Designing a nanobody against a Dyella DUF3630 family protein

The target is a DUF3630 family protein from Dyella, or possibly one domain of it.

Target sequence: MEQFVVRSAVASSDRPTLKFLGDHRAPGFPGVLAILEGRLSGFRTSGSWPAPDDFLWTCSYDGGSFELSDDWGGLFILPLSAAERVLDEVSEALVASGSFERTTEND

Starting nanobody sequence: EVQLVESGGGVVQPGGSLRLSCVASRIISRLLLMAWYRQTPGNQRDWLATINDGGETKYADSVKGRFTVSRDNAKNTVYLQMNSLRPEDTALYYCRDPFTNYWGQGTLVTVSS

A model of the two together, with the target as the first chain:
Amino acid sequence: MEQFVVRSAVASSDRPTLKFLGDHRAPGFPGVLAILEGRLSGFRTSGSWPAPDDFLWTCSYDGGSFELSDDWGGLFILPLSAAERVLDEVSEALVASGSFERTTEND
Amino acid sequence: EVQLVESGGGVVQPGGSLRLSCVASRIISRLLLMAWYRQTPGNQRDWLATINDGGETKYADSVKGRFTVSRDNAKNTVYLQMNSLRPEDTALYYCRDPFTNYWGQGTLVTVSS
Repeated sequence: MEQFVVRSAVASSDRPTLKFLGDHRAPGFPGVLAILEGRLSGFRTSGSWPAPDDFLWTCSYDGGSFELSDDWGGLFILPLSAAERVLDEVSEALVASGSFERTTEND
Repeated sequence: EVQLVESGGGVVQPGGSLRLSCVASRIISRLLLMAWYRQTPGNQRDWLATINDGGETKYADSVKGRFTVSRDNAKNTVYLQMNSLRPEDTALYYCRDPFTNYWGQGTLVTVSS
């Protein structure tokens, strides 16, 4: 069972984000995009790689849009629209898959 | 369920060539990106090259000009052509689908005189 955290913008001017914990490139780490493709209605995505070994997926679905950023610094979901709804629905999809659980960071 | 199977590894002399294959079992027609990595003992897996569904490619500086990635969608296969091989290219070579984070089992390449 892999874990993720959701960071709110309430404590700062930063955009709200979802960060996956653990080694997101290890063999056996769940395929986040494949999970979301199967669970979010109207899911579409296109991939790009802005630098060597950095993958950026621009995603949309009926509830909004977001980026999935996969690089050496980590794996993140960054809402592009409807941030609260996107983070809620993506979190629900990840948990419903049985592969992920949401956790909290202590500040 | 997707399986990725690498093949084509072997023993070659410095300056030699090998062609690796990565065969996807069922869904390569949906693959947006496929990437090659290699691993030496005690180290993490190093990225080498990526190819997208349109055939656009990128390479790590360490292999640029020597390695070429290509794909054959009719055979559900991605290739890594390795030329001008050096002893430091000795490693276990893996293919990965970044969309699913599926990895193959790896194929061993040994470059030695």

The site spans the target's loop from H24 to G31, the helix after it, and a stretch of strands and loop from F43 to W57, with D70 nearby. Nanobody residues are numbered sequentially along the chain, not by an antibody scheme. All structures and outcomes here are computed, not measured, with effects on binding judged by scoring the predicted interfaces. Each round modifies the running best and is compared with it.

Problem: What does K58V, in the binder's CDR2, do to the starting design?

Solution: The predicted effect is positive, and V58 is carried forward. Lysine lay against target W49 and hydrogen-bonded to its backbone. Valine keeps only the nonpolar contact, so a compact, uncharged side chain seems to suit this spot well enough to make the bond dispensable.

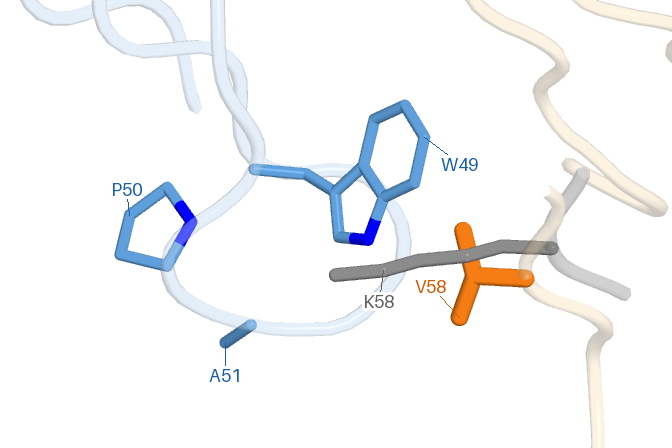
K58V beside target W49, P50 and A51, with the old side chain gray, the new one orange and target residues blue. Only one of the repeated predictions is pictured each time, with dashes for its possible hydrogen bonds; the text follows the consensus of the predictions, so the two can differ.

Problem: How does the binder fare with L33D in CDR1 and P98F in CDR3?

Solution: It is far inferior by the score. Binder L33 touched target W49, F55 and W57, whereas aspartate keeps only W57. F98 adds W57 to proline's contact with F55, but binder F99 loses target T45 and W57. Charge beside aromatic rings and crowding in CDR3 are both possible causes.

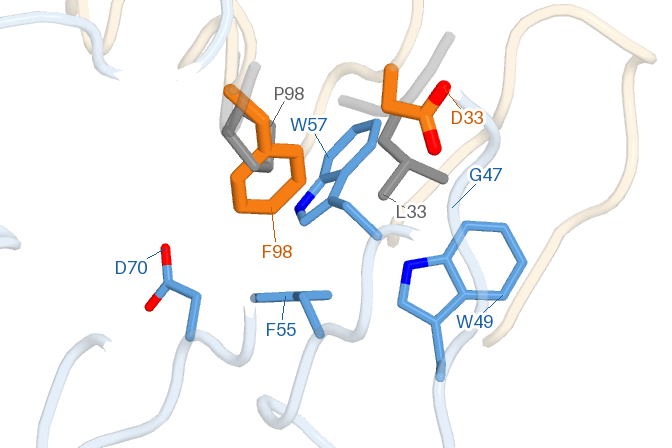
L33D and P98F with target W49, F55, W57 and D70.

Problem: What comes of the binder substitutions D53S in CDR2 and F99W in CDR3?

Solution: The effect is predicted to be negative. Binder position 53 makes no steady contact either way. W99 keeps phenylalanine's partners, reaches target F43 and forms hydrogen bonds with E37 and the A34 backbone. Elsewhere, binder L32 leaves target W57 and binder Y37 loses its bond to target D53, which may offset those gains.

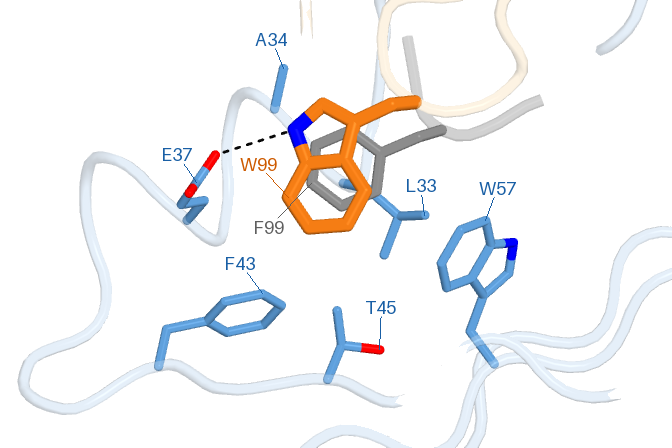
F99W among target L33, A34, E37, F43, T45 and W57.

Problem: What does P98F do alone?

Solution: By the score, the result is far inferior. Like proline, the ring rests on target F55, but binder R96 stops packing against target R25 and binder F99 leaves target T45. In this setting, trading rigid proline for a bulky ring may displace its CDR3 neighbors.

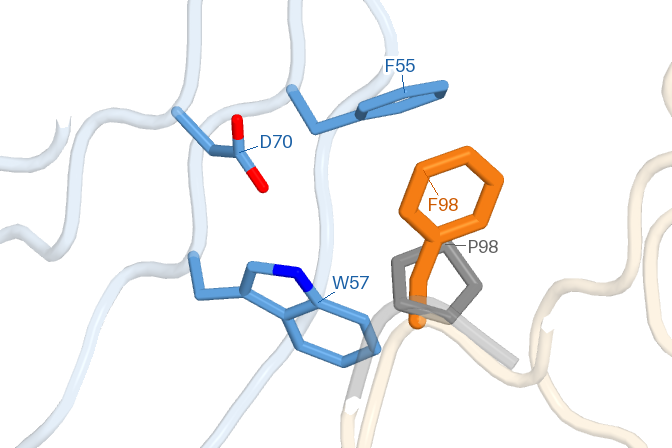
P98F near target F55, W57 and D70.

Problem: And if P98F comes with T50S in CDR2?

Solution: The predicted effect is negative. Binder T50 sat against target W49 and F55, while serine, a methyl group smaller, only grazes F55. F98 reaches F55 and W57, but the previous round's losses recur. The penalty is milder than for P98F alone, hinting that these positions influence each other.

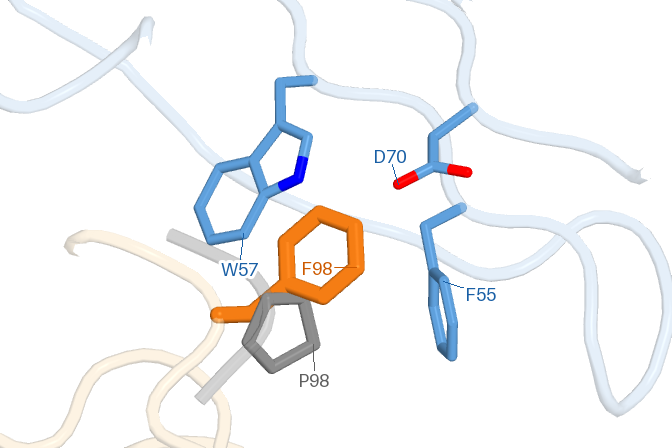
P98F alongside target F55, W57 and D70.

Problem: What happens with L33D as the only substitution?

Solution: This design is inferior by the score. Leucine fitted against target W49, F55 and W57, whereas aspartate merely brushes the first two. Binder L32 also loses target W57. With these neighbors, a short, charged side chain appears to cover the aromatic patch poorly.

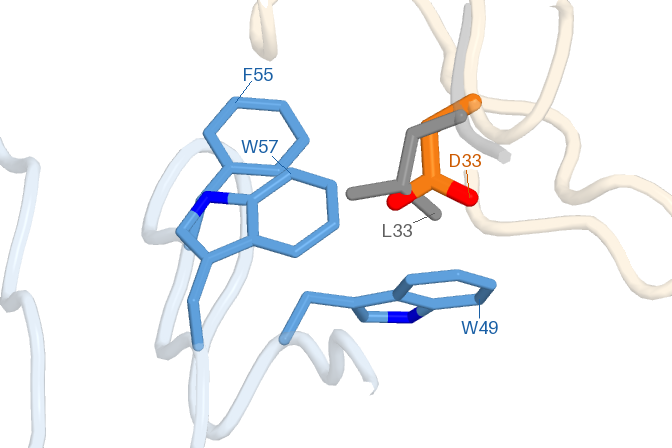
L33D facing target W49, F55 and W57.

Problem: How do N52L in CDR2 and R96K and F99W in CDR3 act together?

Solution: Their predicted effect is strongly negative, and the complex cannot be modelled reliably. Previously, binder N52 touched target W49, R96 formed a salt bridge with target D70, and F99 lay against the target helix. With no trustworthy new contacts, no single substitution can be blamed.

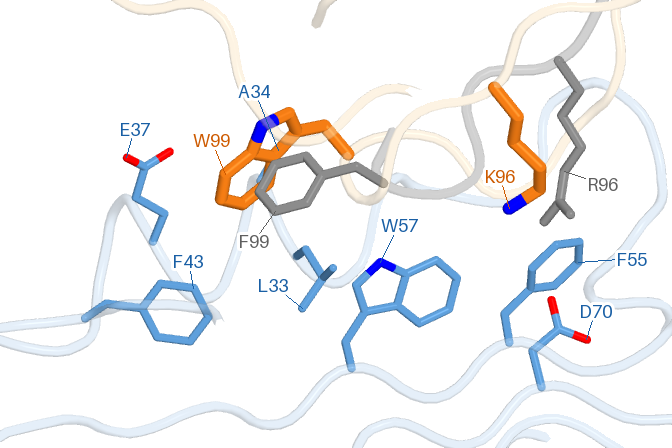
F99W and R96K with target L33, E37, F55, W57 and D70.

Problem: What follows from pairing E56I in CDR2 with P98F?

Solution: The pair is superior by the score, and both join V58 in the running best. Glutamate touched target W49, while isoleucine covers P50 as well, a reasonable nonpolar match. F98 still meets target F55. Binder L33 and T50 shift from W49 to P50, and binder N52 also leaves W49. Since P98F alone scored poorly, E56I seems to make the difference, though it is never tested without F98.

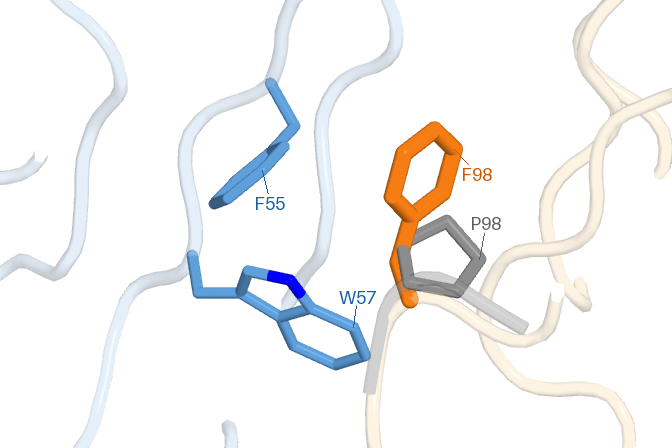
P98F next to target F55 and W57.

Problem: What do I56A in CDR2 and F99Y and T100S in CDR3 bring?

Solution: They bring a large negative predicted effect. Alanine gives up isoleucine's contact with target P50 and hardly reaches W49. Y99 hydrogen-bonds to target E37 but loses F43, W57 and the backbone bond with A34. Binder position 100 makes only glancing contact before and after. Reduced nonpolar contact at positions 56 and 99 is a plausible explanation.

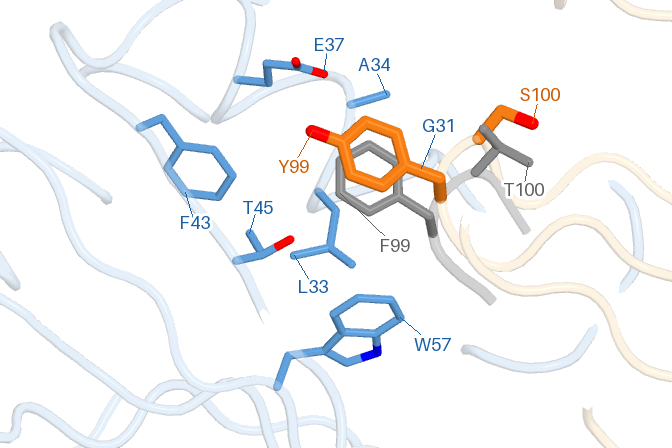
F99Y and T100S near target G31, L33, A34, E37, F43 and W57.

Problem: How does the design respond to L32Y in CDR1 with R96K?

Solution: It becomes far inferior by the score, with no dependable binding arrangement predicted. Binder L32 had rested on target W57, and R96 had touched target R25 and bonded to the H24 backbone. Both designs containing R96K end this way, suggesting that lysine cannot replace arginine's broad, hydrogen-bonding tip, although the substitution is never isolated.

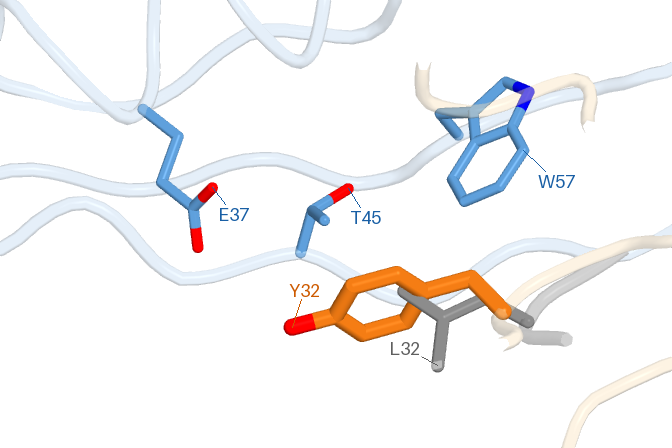
L32Y with target E37, T45 and W57.

Problem: What happens when the binder takes L33D, T50S and F99W at once?

Solution: The predicted effect is strongly positive, and all three enter the running best. Binder D33 gives up leucine's contacts with target S48 and P50, but keeps F55 and W57 and hydrogen-bonds to W57, whose ring NH is a natural partner for a carboxylate. Binder position 50 moves from target P50 to F55. W99 trades target W57 for T45 while retaining L33, E37, F43 and the A34 backbone bond. Binder R96 regains its salt bridge with target D70.

Each substitution appeared earlier in an inferior design. The gain therefore seems to depend on the combination, or on the I56 and F98 now present.

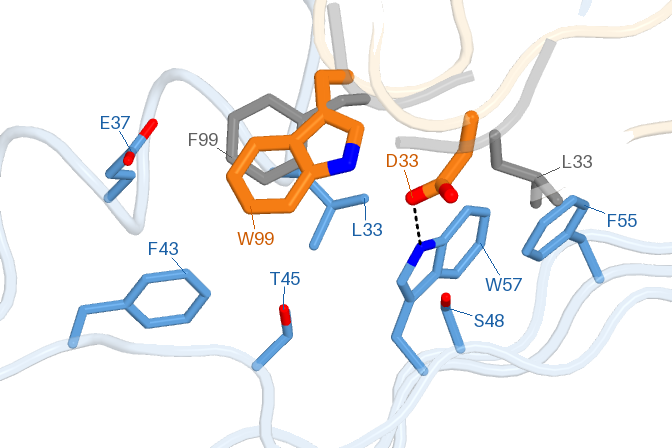
F99W and L33D amid target L33, E37, F43, T45, F55 and W57.

Problem: What is the result of adding positive charges through S50K in CDR2 and W99R in CDR3?

Solution: The result is far inferior by the score. K50 exchanges target F55 for W49 and a bond to the D54 backbone, while binder N52 loses target S48, P50 and F55. R99 forms a salt bridge with target E37 but abandons F43 and T45. The new polar bonds apparently cannot repay the lost fit.

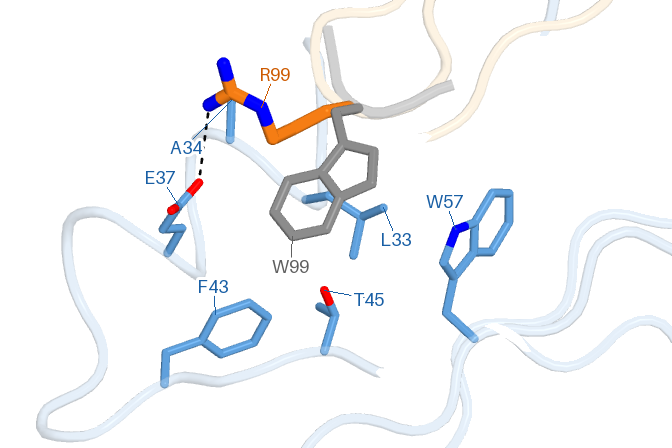
W99R against target L33, A34, E37, F43 and T45.

Problem: Where do N52D and I56G in CDR2, together with W99F, lead?

Solution: They lead to a strongly negative predicted effect, and the binder's placement is uncertain. Binder N52 had bonded to the target S48 backbone, I56 had covered target P50, and W99 had met the helix. Aspartate lacks asparagine's hydrogen-bond donor, glycine has no side chain and phenylalanine is smaller, so any of them could contribute.

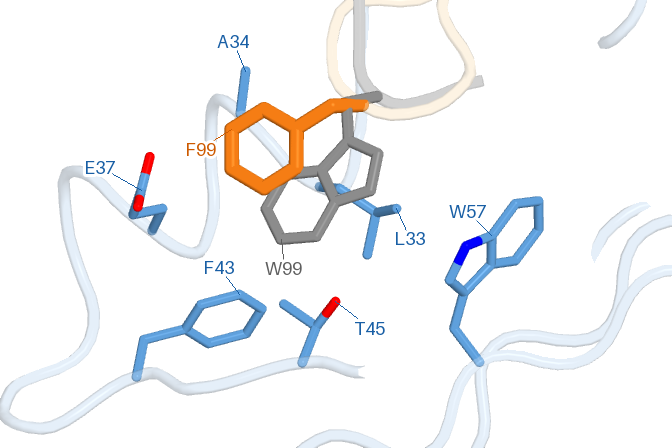
W99F beside target L33, A34, E37, F43 and T45.

Problem: What does T100P do in the binder's CDR3?

Solution: Its predicted effect is large and negative, leaving no credible model of the complex. Binder T100 shared a backbone hydrogen bond with target G31. Proline lacks a backbone NH and restricts the chain's shape, either of which could disrupt that pairing.

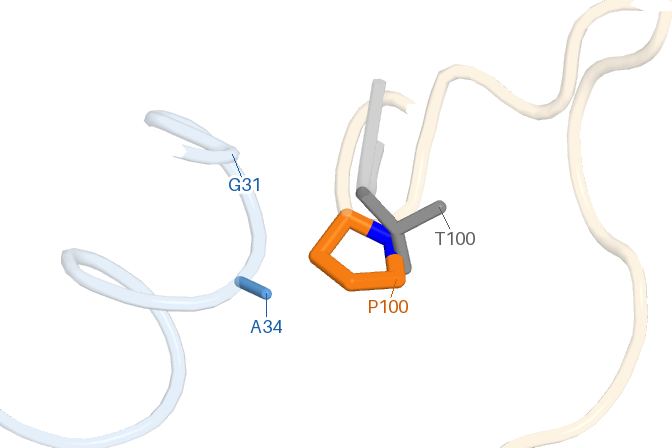
T100P near target G31 and A34.

Problem: How does F98I, also in CDR3, compare?

Solution: The score rates it far inferior. Isoleucine keeps target F55 and W57 but loses the ring's contact with D70, and binder T100 loses its bond to target G31. New contacts by binder D33 and W99 do not compensate. The flat ring may help position CDR3 in this design, although it scored below proline in the earlier setting.

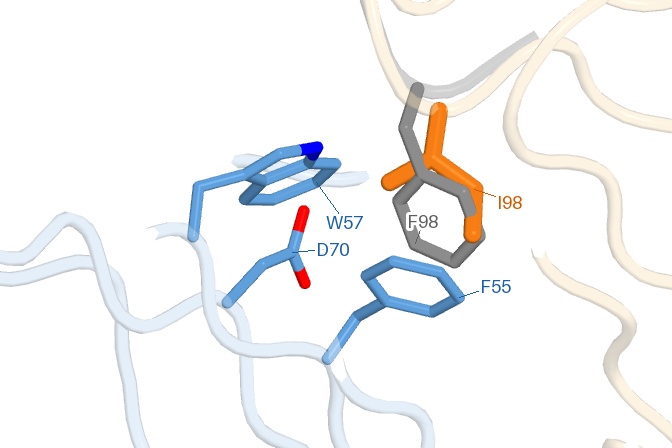
F98I with target F55, W57 and D70.

Problem: What is the effect of N52K in CDR2?

Solution: It is predicted to be strongly negative. Asparagine bonded to the target S48 backbone and nestled against P50 and F55, whereas lysine reaches G47 and W49, bonding to the G47 backbone. Binder D33 and S50 both lose target F55, and binder I56 loses P50. The longer chain seems to unsettle the whole patch.

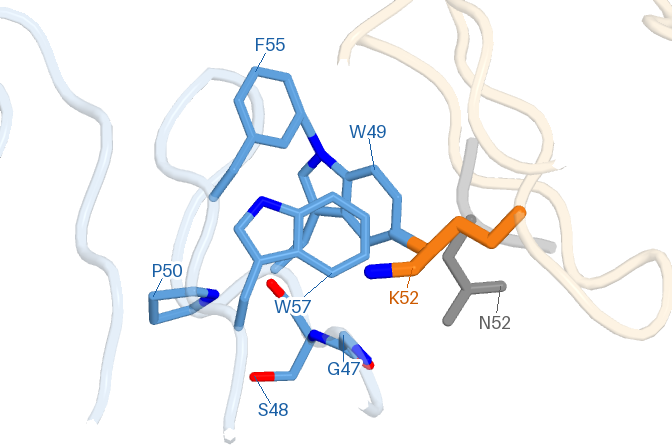
N52K among target G47, S48, W49, P50 and F55.

Problem: What does R96Y change in CDR3?

Solution: It leaves the design inferior by the score. Tyrosine only skims target H24, R25 and D70. It removes the positive charge close to R25, but also the salt bridge with D70, and binder T100 loses its bond to target G31. Arginine's contacts appear to be worth the nearby repulsion.

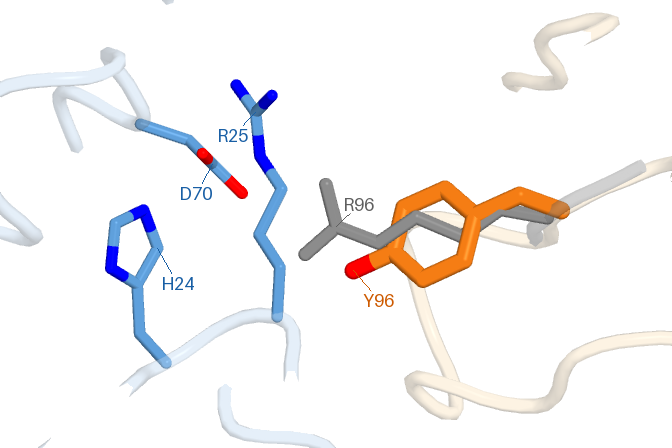
R96Y facing target H24, R25 and D70.

Problem: What if D33L and W99F restore the binder's original residues at those positions?

Solution: The predicted effect is strongly negative. Binder L33 regains target S48 and P50 but cannot hydrogen-bond to W57 through its side chain, and F99 swaps target T45 for W57. Binder S50 and N52 both leave target F55. S50 by itself thus does not sustain the earlier gain, which needs D33, W99 or both.

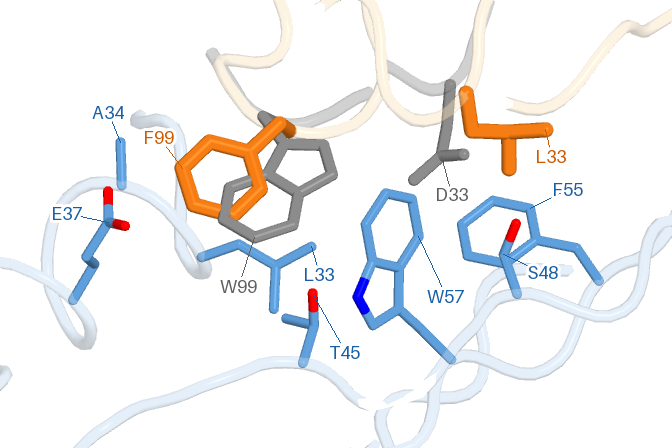
W99F and D33L with target L33, E37, T45, S48, F55 and W57.

The best design overall comes from round 11 and carries L33D, T50S, E56I, K58V, P98F and F99W. It is far superior to the start by the score, and its interface is predicted with confidence.

Final nanobody sequence: EVQLVESGGGVVQPGGSLRLSCVASRIISRLLDMAWYRQTPGNQRDWLASINDGGITVYADSVKGRFTVSRDNAKNTVYLQMNSLRPEDTALYYCRDFWTNYWGQGTLVTVSS

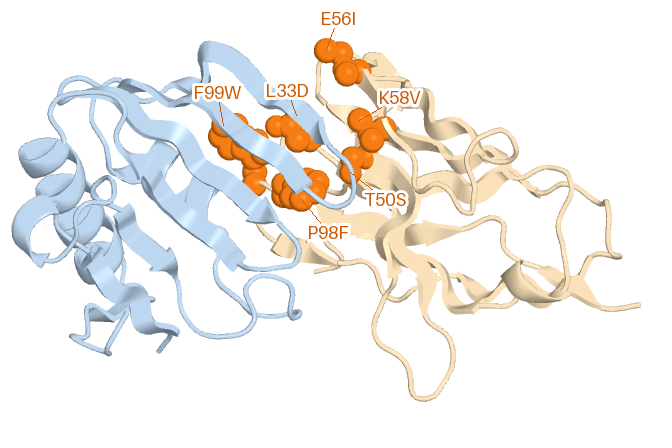
The whole final complex, with the target pale blue, the binder pale orange and side chains that differ from the start as orange spheres.

So what does this target want? The predictions favor nonpolar binder residues, I56 and V58, over target P50 to P52, and a short amide, N52, at the target S48 backbone. Around target F55 and W57, they favor an aromatic F98, a small S50 and a hydrogen-bonding D33, with a large W99 against target L33, E37, F43 and T45. These last four work as a set alongside I56, since D33 and F98 each scored poorly when introduced alone.

They also favor keeping binder R96 for its salt bridge with target D70, and the bonds from binder T100, N101 and W103 to the backbone of the target's R25 to G31 loop. Binder framework residues R45 and W47 complete the interface at target P27 and at target P52 and D53, respectively.

In the binder, the predictions argue against lysine at 52, tyrosine at 96, isoleucine at 98 and proline at 100. Less certainly, because these came with other substitutions, they disfavor lysine at 50 or 96, arginine or tyrosine at 99, and shrinking position 56.